User: A phenylalanine juts from a helix of my target, a response regulatory domain-containing protein from Acuticoccus, with a methionine and several acidic residues nearby. How does this antibody Fv meet it?

Target: MQTFMSEFAPRDRAPRILIVEDEMFIGLELSMIVEEAGFEPIGPVADLDGAHTLLSTERPDIAILDINLGPNVTSAPVAETLSALAVPFVYLSGYSANYVRDNMPPAPLLSKPVDPNAVLSEIRRALTRETDAGGSPQEA

Starting Fv: VH: EVQLLESGGGLVQPGGSLRLSCAASGFNSRYQAMMWVRQAPGKGLEWVSGILGSGSDKVYADSVKGRFTISRDNSKNTLYLQMNSLRAEDTAVYYCAYFFFDYGTLELKEIWGQGTMVTVSS VL: DIQMTQSPSTLSASVGDRVTITCRASQSKEYSLAWYQQKPGKAPKLLIYKASNLQSGVPSRFSGSGSGTEFTLTISSLQPDDFATYYCQQDSKSLTFGQGTKVEIK

Folding the sequences together gives this model.
Amino acid sequence: MQTFMSEFAPRDRAPRILIVEDEMFIGLELSMIVEEAGFEPIGPVADLDGAHTLLSTERPDIAILDINLGPNVTSAPVAETLSALAVPFVYLSGYSANYVRDNMPPAPLLSKPVDPNAVLSEIRRALTRETDAGGSPQEA
Amino acid sequence: EVQLLESGGGLVQPGGSLRLSCAASGFNSRYQAMMWVRQAPGKGLEWVSGILGSGSDKVYADSVKGRFTISRDNSKNTLYLQMNSLRAEDTAVYYCAYFFFDYGTLELKEIWGQGTMVTVSS
Amino acid sequence: DIQMTQSPSTLSASVGDRVTITCRASQSKEYSLAWYQQKPGKAPKLLIYKASNLQSGVPSRFSGSGSGTEFTLTISSLQPDDFATYYCQQDSKSLTFGQGTKVEIK
């Protein structure tokens, strides 16, 4: 027998948030932010190989992507993979909006330093768009 | 209450191997960053290797790539450093360090071990 | 690996002095830099993370600032407990330390 609440909440899982971030303390901070809000952080992973390995075994509901993953390395390949999987994502960046628009797959952009409310607002907004679109098979 | 206990250091000949362990007690964070940092006698700190996030993301300093392997066993709360093909320049005190955010206090916590000495000498 | 260069390598100062240590990164990492203090025979102690965030329990005379490729650790009024070696560290993928700055009694 389930507790009182489990009788009324079948099949719900906390949404799973992939974090792709090469800066250790920012990755830890993001993990805390999403977990405190009731989400499940997965990662953080610091590079393309780590992200693709994780995506081969995990199914995130949303991803947060730092754009710069190292010298001459961006998260664009991970963004392309997420797009192919129909997984929504949000960029976290110190780069300008113009650079992102011209060089990265389109997605919402959040500035560093990390603002917890902005991060959570974009996650919630992305989840709402998925729900609104999901009455039948269709693309986002 | 949270403690790190390093072990596995010692004297080894060039070309030999050692496995360092860093056992953690008193904390149970799902998300943490862990690293090995070494310091040769009289010298500065040198980062050696780290595990970020869930444990699939392992990074190494160029000086140890291909020779050292970092790993962890979450069921034992233990971090490892397998050191192969050891060289004289690997002689150092090796520290492990753990970093995590404490959700109850919303503070970054850091914990260092006391260090274990590795001596590579003929 | 990203190079971290500290200046000065050694600094002589008296109790009460304002002390400034500079760290230059080979790449722009505004929010990835950490500062550590180390006394002989002891493990390092984190002072500052993400360039300017003071670690819990660290006295307020310590502060960090900087952006781009230049970062500064400042001790506003040096105390006897502050004679130690200080390291900057980039906390991106390579986690590289600077070579250290030893703060000695003048």

Advisor: That residue, target F25, lies among heavy-chain F99 and L108 and light-chain L46, Y49 and D91. The heavy chain also follows the target helix from M24 to E36, while light-chain loops meet target D22 and E23. Numbering is sequential along each chain. All structures and binding outcomes here are computed predictions, and none comes from an experiment.

User: What do heavy-chain G55S and light-chain S28T do?

Advisor: Neither original residue, in CDR-H2 and CDR-L1 respectively, keeps contact with the target. The pair is predicted to be advantageous and becomes the reference, the design that new mutations build on and are judged against. The new residues make no lasting contact either. Elsewhere, an unfavorable charge pairing and a salt bridge with target D47 both disappear, so the contacts leave the gain unexplained.

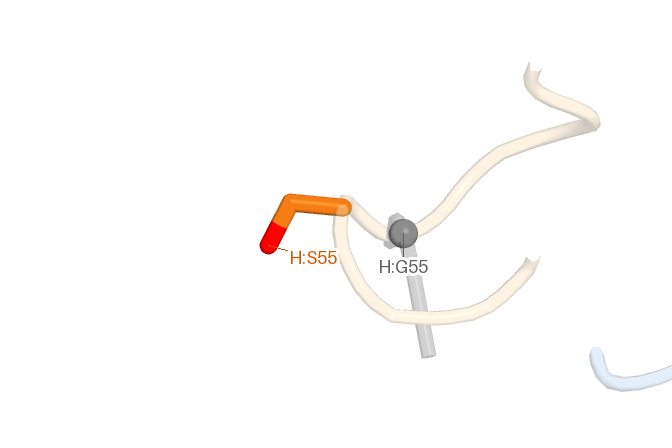
Heavy-chain G55S, old side chain gray and new orange; target residues, blue in close-ups, are too distant to appear. These views use one predicted model apiece and draw its polar contacts as dashes; the description keeps to bonds found in a majority of the models.

User: What about heavy-chain D57G with F101K?

Advisor: Heavy-chain D57 grazes target P44, V45 and A46, while F101 in CDR-H3 rests against target L28, E29 and M32. This variant is predicted to be severely damaging, with no reliable binding arrangement. Lysine may cover the helix's nonpolar side chains poorly, though the glycine could also contribute.

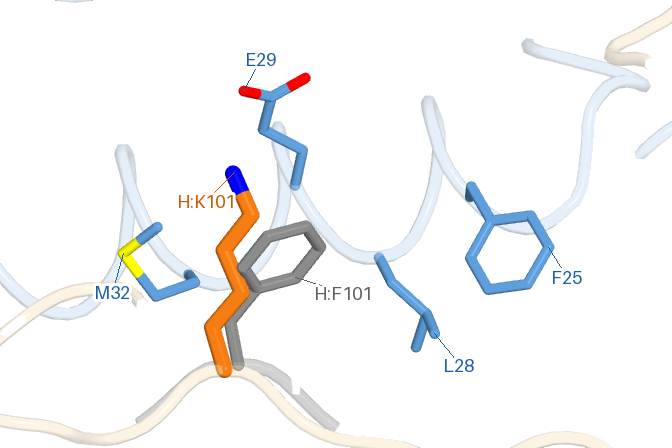
Heavy-chain F101K overlaid on the reference pose, with target L28, E29 and M32.

User: And heavy-chain F99G with light-chain D91S?

Advisor: Both original residues lie against target M24 and F25, and the aspartate, in CDR-L3, shares a backbone hydrogen bond with that methionine. The combination is predicted to be highly damaging, and the Fv cannot be placed with confidence. Removing the ring plausibly leaves a cavity at the center of the interface, but neither mutation is isolated.

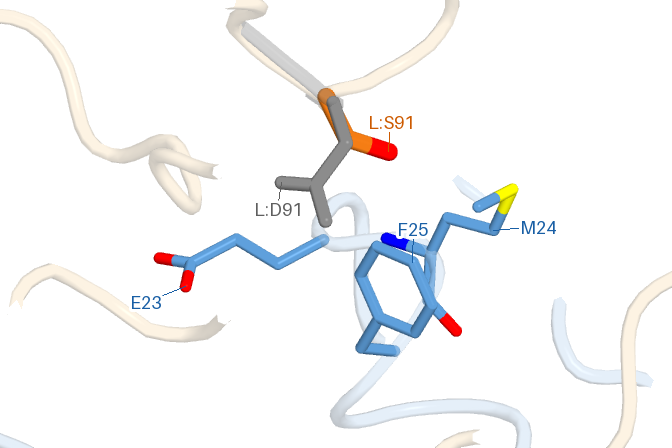
Light-chain D91S overlaid on the reference pose, with target E23, M24 and F25.

User: How does heavy-chain F99N fare alongside light-chain Y49L?

Advisor: Heavy-chain F99 touches target M24 and F25, and light-chain Y49 reaches the latter from the framework. Replacing both is predicted to be severely damaging. No dependable complex emerges, perhaps because target F25 loses two aromatic neighbors at once.

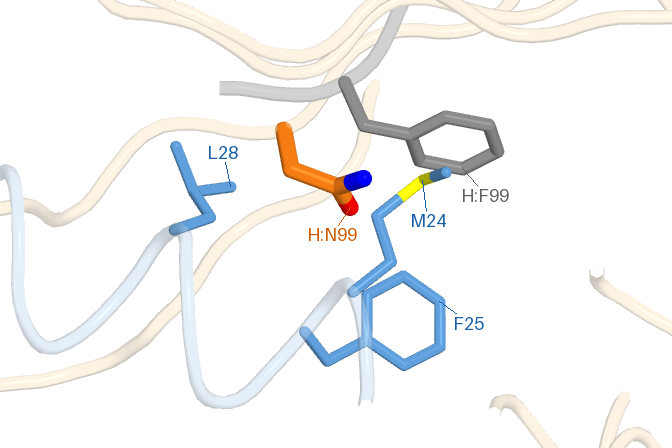
Heavy-chain F99N with target M24, F25 and L28.

User: What happens with light-chain K29S and Y31M?

Advisor: In CDR-L1, K29 forms a salt bridge with target D22 and a hydrogen bond to the target N68 backbone, while light-chain Y31 leans on target K112. The mutations are predicted to be damaging. Serine holds no contact, and methionine only brushes target E23. Losing a positive charge beside an acidic loop may be part of the cost.

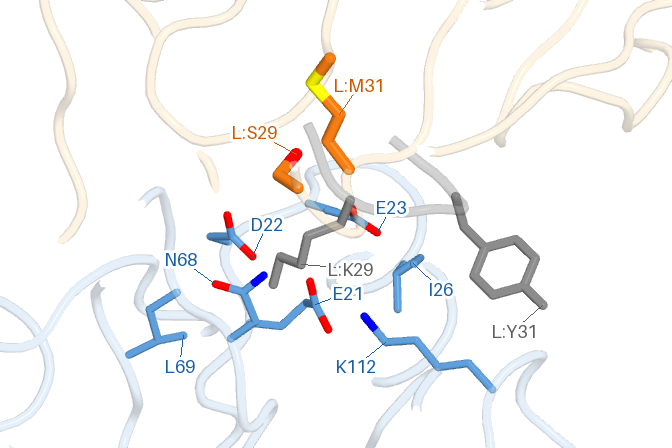
Light-chain K29S and Y31M with target D22, E23, N68 and K112.

User: Suppose heavy-chain F99R comes with light-chain S32A?

Advisor: The phenylalanine sits against target M24 and F25, and the serine touches target E23, with a backbone hydrogen bond. This pair is predicted to be strongly damaging, leaving the binding geometry uncertain. Burying arginine's charge among nonpolar side chains is a likely problem, although the alanine's share is unknown.

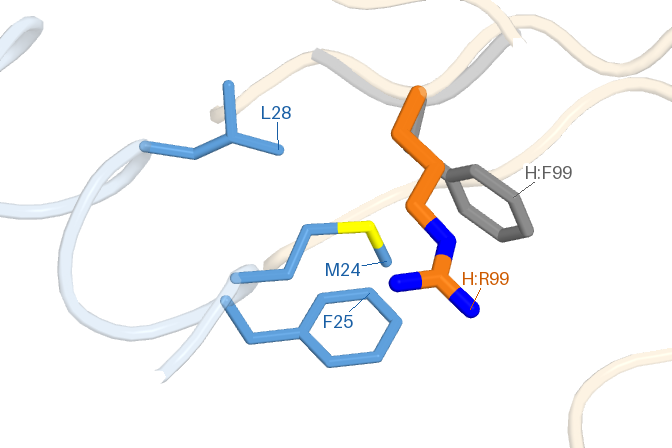
Heavy-chain F99R overlaid on the reference pose, with target M24, F25 and L28.

User: What of heavy-chain S54F with light-chain Y31M?

Advisor: Heavy-chain S54 skims target G43 and P44, and light-chain Y31 contacts target K112. Together the mutations are predicted to be very damaging, and no trustworthy placement results. Phenylalanine may be too bulky so near the target loop, and losing the tyrosine may add to the harm.

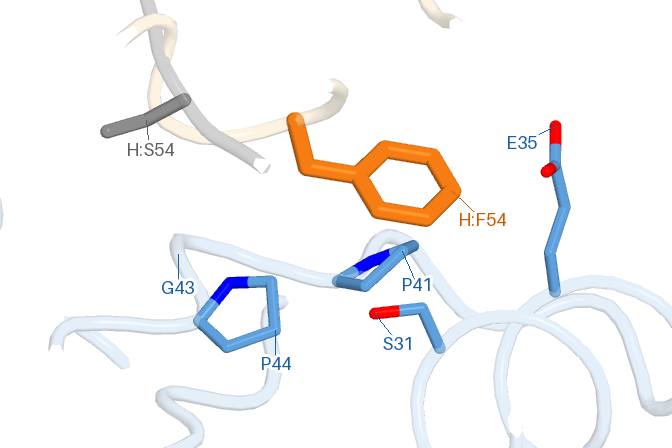
Heavy-chain S54F overlaid on the reference pose, with target P41, G43 and P44.

User: How about heavy-chain Q32N with light-chain D91S?

Advisor: Heavy-chain Q32, in CDR-H1, just reaches target L28. Light-chain D91 contacts target M24 and F25, but sits near the like charge of target E23. The variant is predicted to be advantageous and becomes the reference. Serine hydrogen-bonds to target E23, keeping the M24 backbone bond and F25 contact, while asparagine still only grazes the target. Trading repulsion for a hydrogen bond probably helps, though credit cannot be divided. This also points to heavy-chain F99G as the trouble in the earlier pairing.

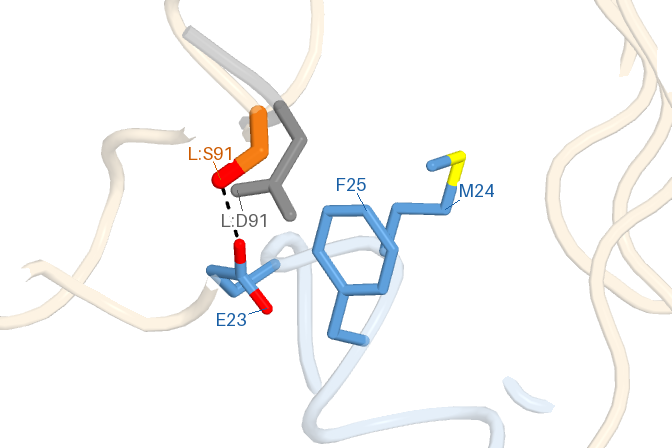
Light-chain D91S with target E23, M24 and F25.

User: From this reference, what do heavy-chain Y31N and A33I do?

Advisor: In CDR-H1, Y31 covers target S31, E35 and P41, and heavy-chain A33 meets target M24 and L28. The pair is predicted to be tolerated, with no clear gain, so the reference stays. Asparagine hydrogen-bonds to target E35, and isoleucine additionally reaches target F25. Heavy-chain F99 loses touch with target M24, so gains and losses may cancel.

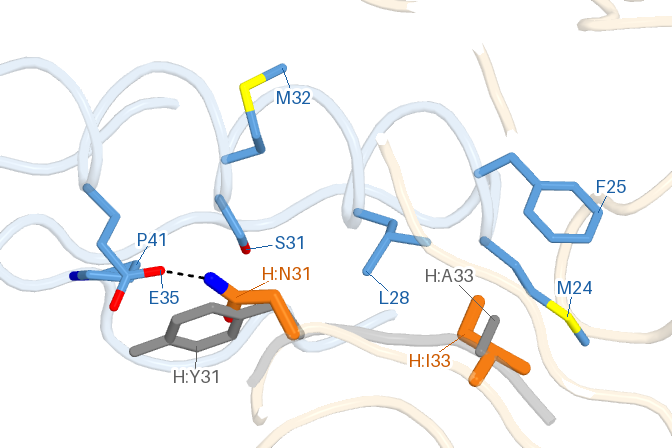
Heavy-chain Y31N and A33I with target M24, F25, L28 and E35.

User: And if heavy-chain A33I accompanies heavy-chain Y103V?

Advisor: The alanine touches target M24 and L28, and the CDR-H3 tyrosine lies against target E36. These mutations are predicted to be tolerated, and are not carried forward. Valine keeps the tyrosine's contact. Isoleucine again gains target F25 as heavy-chain F99 loses target M24, suggesting that added bulk merely redistributes the packing.

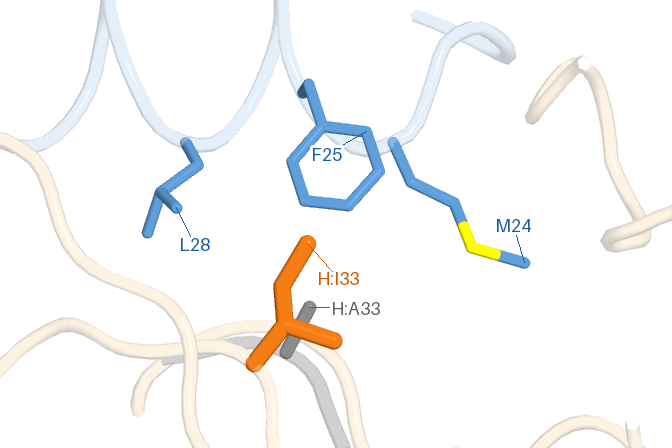
Heavy-chain A33I with target M24, F25 and L28.

User: What about heavy-chain Y31N with light-chain S94T?

Advisor: The tyrosine spans target S31, E35 and P41, while the CDR-L3 serine has no stable target partner. Predicted binding is essentially unchanged, so the variant is tolerated but not kept. Asparagine touches target S31 and hydrogen-bonds to target E35, which may compensate for the missing ring. Threonine only skims target M24.

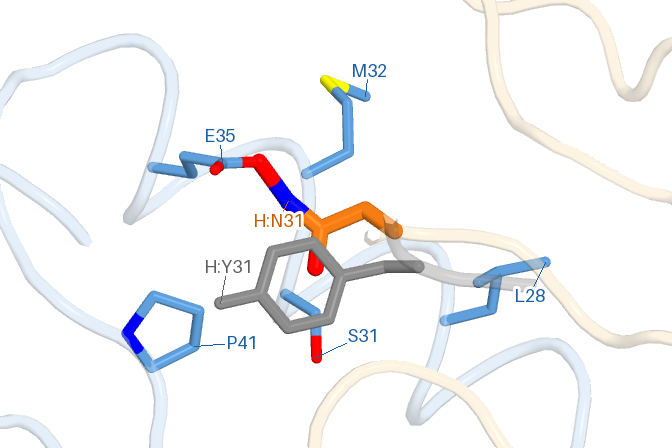
Heavy-chain Y31N with target S31, E35 and P41.

User: How do heavy-chain Y31M and Y103R compare with the reference?

Advisor: The first tyrosine contacts target S31, E35 and P41, the second target E36. Exchanging both is predicted to be tolerated, leaving the reference in place. Methionine fits against target S31, M32 and P41, and arginine forms a salt bridge with target E36. Such a bridge may yield little at the rim, where water competes for both charges.

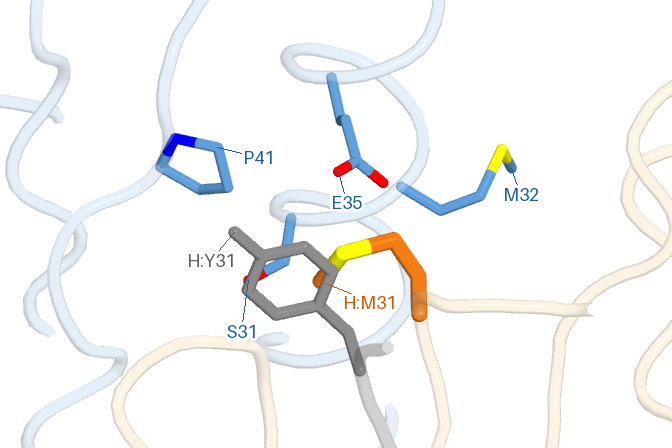
Heavy-chain Y31M with target S31, M32, E35 and P41.

User: What follows from light-chain K50E and S91A?

Advisor: The CDR-L2 lysine lies along target F25 and I26 and pairs with target E29. The serine hydrogen-bonds to target E23 and M24. The variant is predicted to be tolerated, without replacing the reference. Glutamate retains the nonpolar contacts but sits near acidic target E23 and E29. Alanine keeps the backbone bond and touches target F25. The contacts do not explain why the charge reversal costs so little.

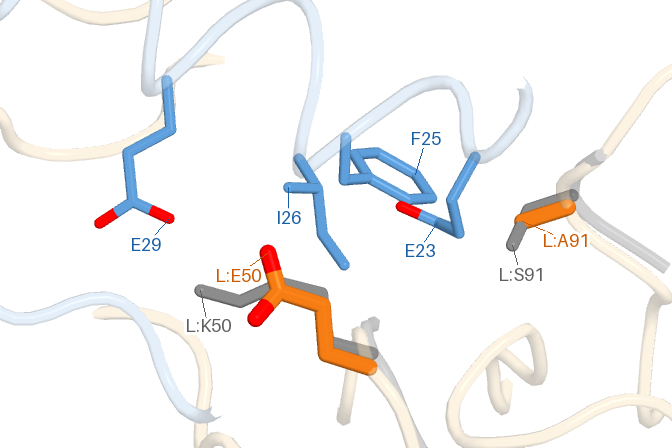
Light-chain K50E and S91A with target E23, F25, I26 and E29.

User: And heavy-chain F101L with G104Q?

Advisor: Heavy-chain F101 covers target L28, E29 and M32, while the glycine has no regular contact. This combination is predicted to be damaging. Leucine reaches the same residues, glutamine stays unengaged, and light-chain Y31 loses target K112. A flat ring may cover the helix better, or CDR-H3 may need glycine's flexibility.

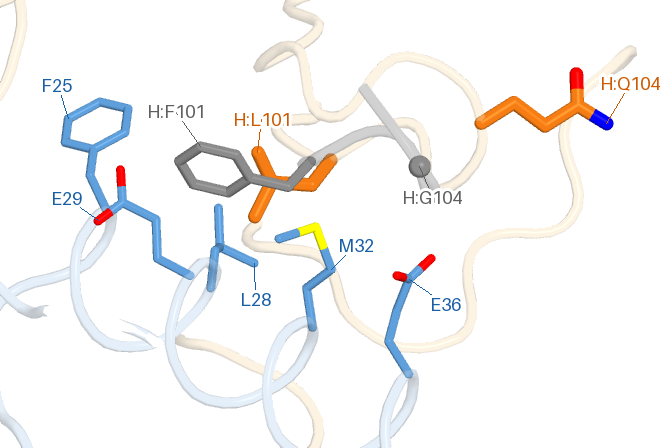
Heavy-chain F101L and G104Q with target L28, E29 and M32.

User: What does heavy-chain Y103V do with light-chain E30I?

Advisor: The tyrosine rests on target E36, and the glutamate hydrogen-bonds to the target G94 backbone. The pair is predicted to be tolerated, and the reference holds. Valine preserves the contact with target E36, while isoleucine merely brushes target E23. Neither the ring nor that hydrogen bond appears essential.

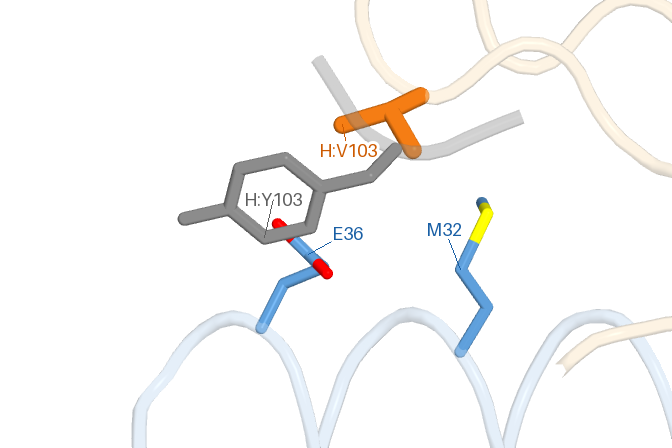
Heavy-chain Y103V with target M32 and E36.

User: How about heavy-chain F99Y and L106G?

Advisor: The phenylalanine meets target M24 and F25, and the leucine, also in CDR-H3, meets target M32. The mutations are predicted to be tolerated, about level with the reference, which stays. Tyrosine keeps both contacts, whereas glycine hardly reaches the target. Set beside glycine, asparagine and arginine at heavy-chain position 99, this suggests that the aromatic ring is what matters.

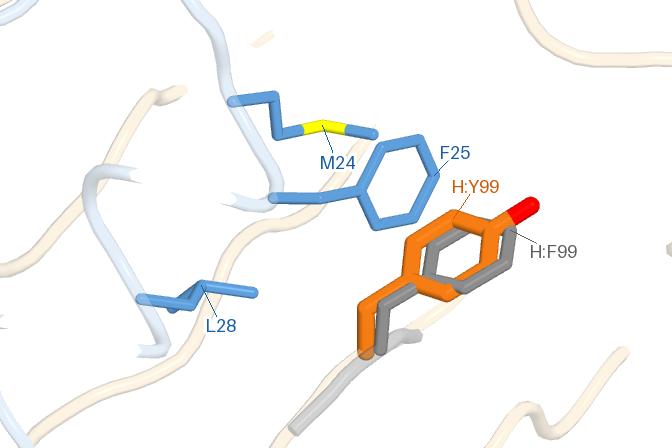
Heavy-chain F99Y with target M24, F25 and L28.

User: What about light-chain K93Q and L95K?

Advisor: In CDR-L3, K93 hydrogen-bonds to the backbones of target D22 and L69, while the leucine lightly touches target M24. This variant is predicted to be tolerated and is not retained. Glutamine keeps a backbone bond with target D22 and lies along target L69 to P71. The new lysine bonds to the target D22 backbone and contacts target M24, so one set of loop contacts seems to substitute for another.

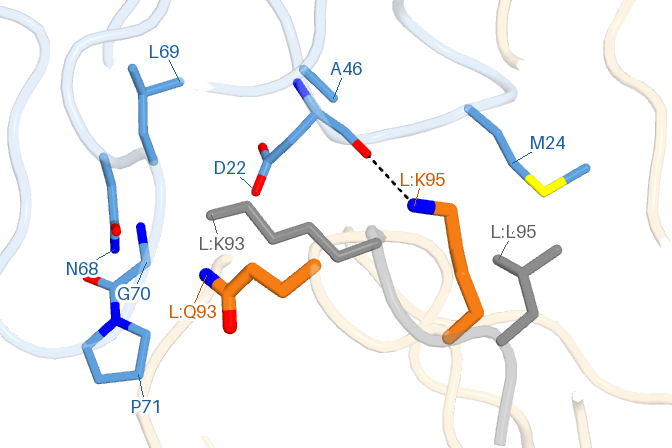
Light-chain K93Q and L95K with target D22, M24, L69, G70 and P71.

User: Which design comes out best overall?

Advisor: The one carrying heavy-chain Q32N and G55S with light-chain S28T and D91S. It is predicted to bind far better than the start, with moderate confidence in the modelled interface.

Final Fv: VH: EVQLLESGGGLVQPGGSLRLSCAASGFNSRYNAMMWVRQAPGKGLEWVSGILGSSSDKVYADSVKGRFTISRDNSKNTLYLQMNSLRAEDTAVYYCAYFFFDYGTLELKEIWGQGTMVTVSS VL: DIQMTQSPSTLSASVGDRVTITCRASQTKEYSLAWYQQKPGKAPKLLIYKASNLQSGVPSRFSGSGSGTEFTLTISSLQPDDFATYYCQQSSKSLTFGQGTKVEIK

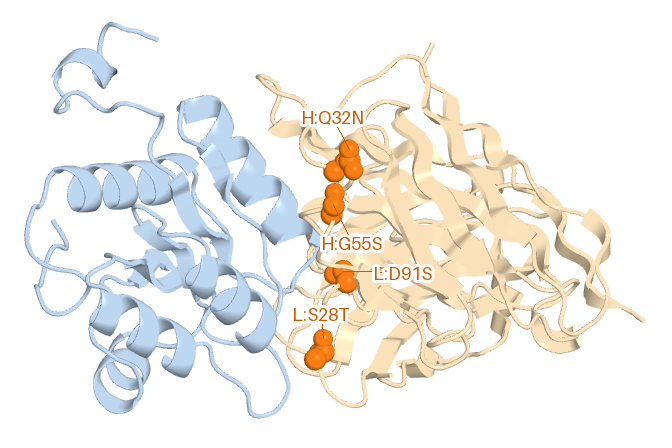
The final complex, target pale blue and binder pale orange, with side chains that differ from the start as orange spheres.

User: What does this target want from a binder?

Advisor: The predictions favor a nonpolar enclosure for target M24 and F25, with an aromatic ring at heavy-chain 99, supported by heavy-chain A33, L52 and L108 and light-chain L46 and Y49. They also favor phenylalanine at heavy-chain 101 along the helix, a small neutral residue at light-chain 91 beside target E23, and keeping light-chain K29 and Y31 against the target's loops. Heavy-chain 31 and 103 accept varied side chains.

Because every mutation comes paired, these preferences are inferences. They argue against tiny or nonaromatic polar residues at heavy-chain 99, charge at heavy-chain 99 or 101, bulk at heavy-chain 54, and an acidic side chain at light-chain 91.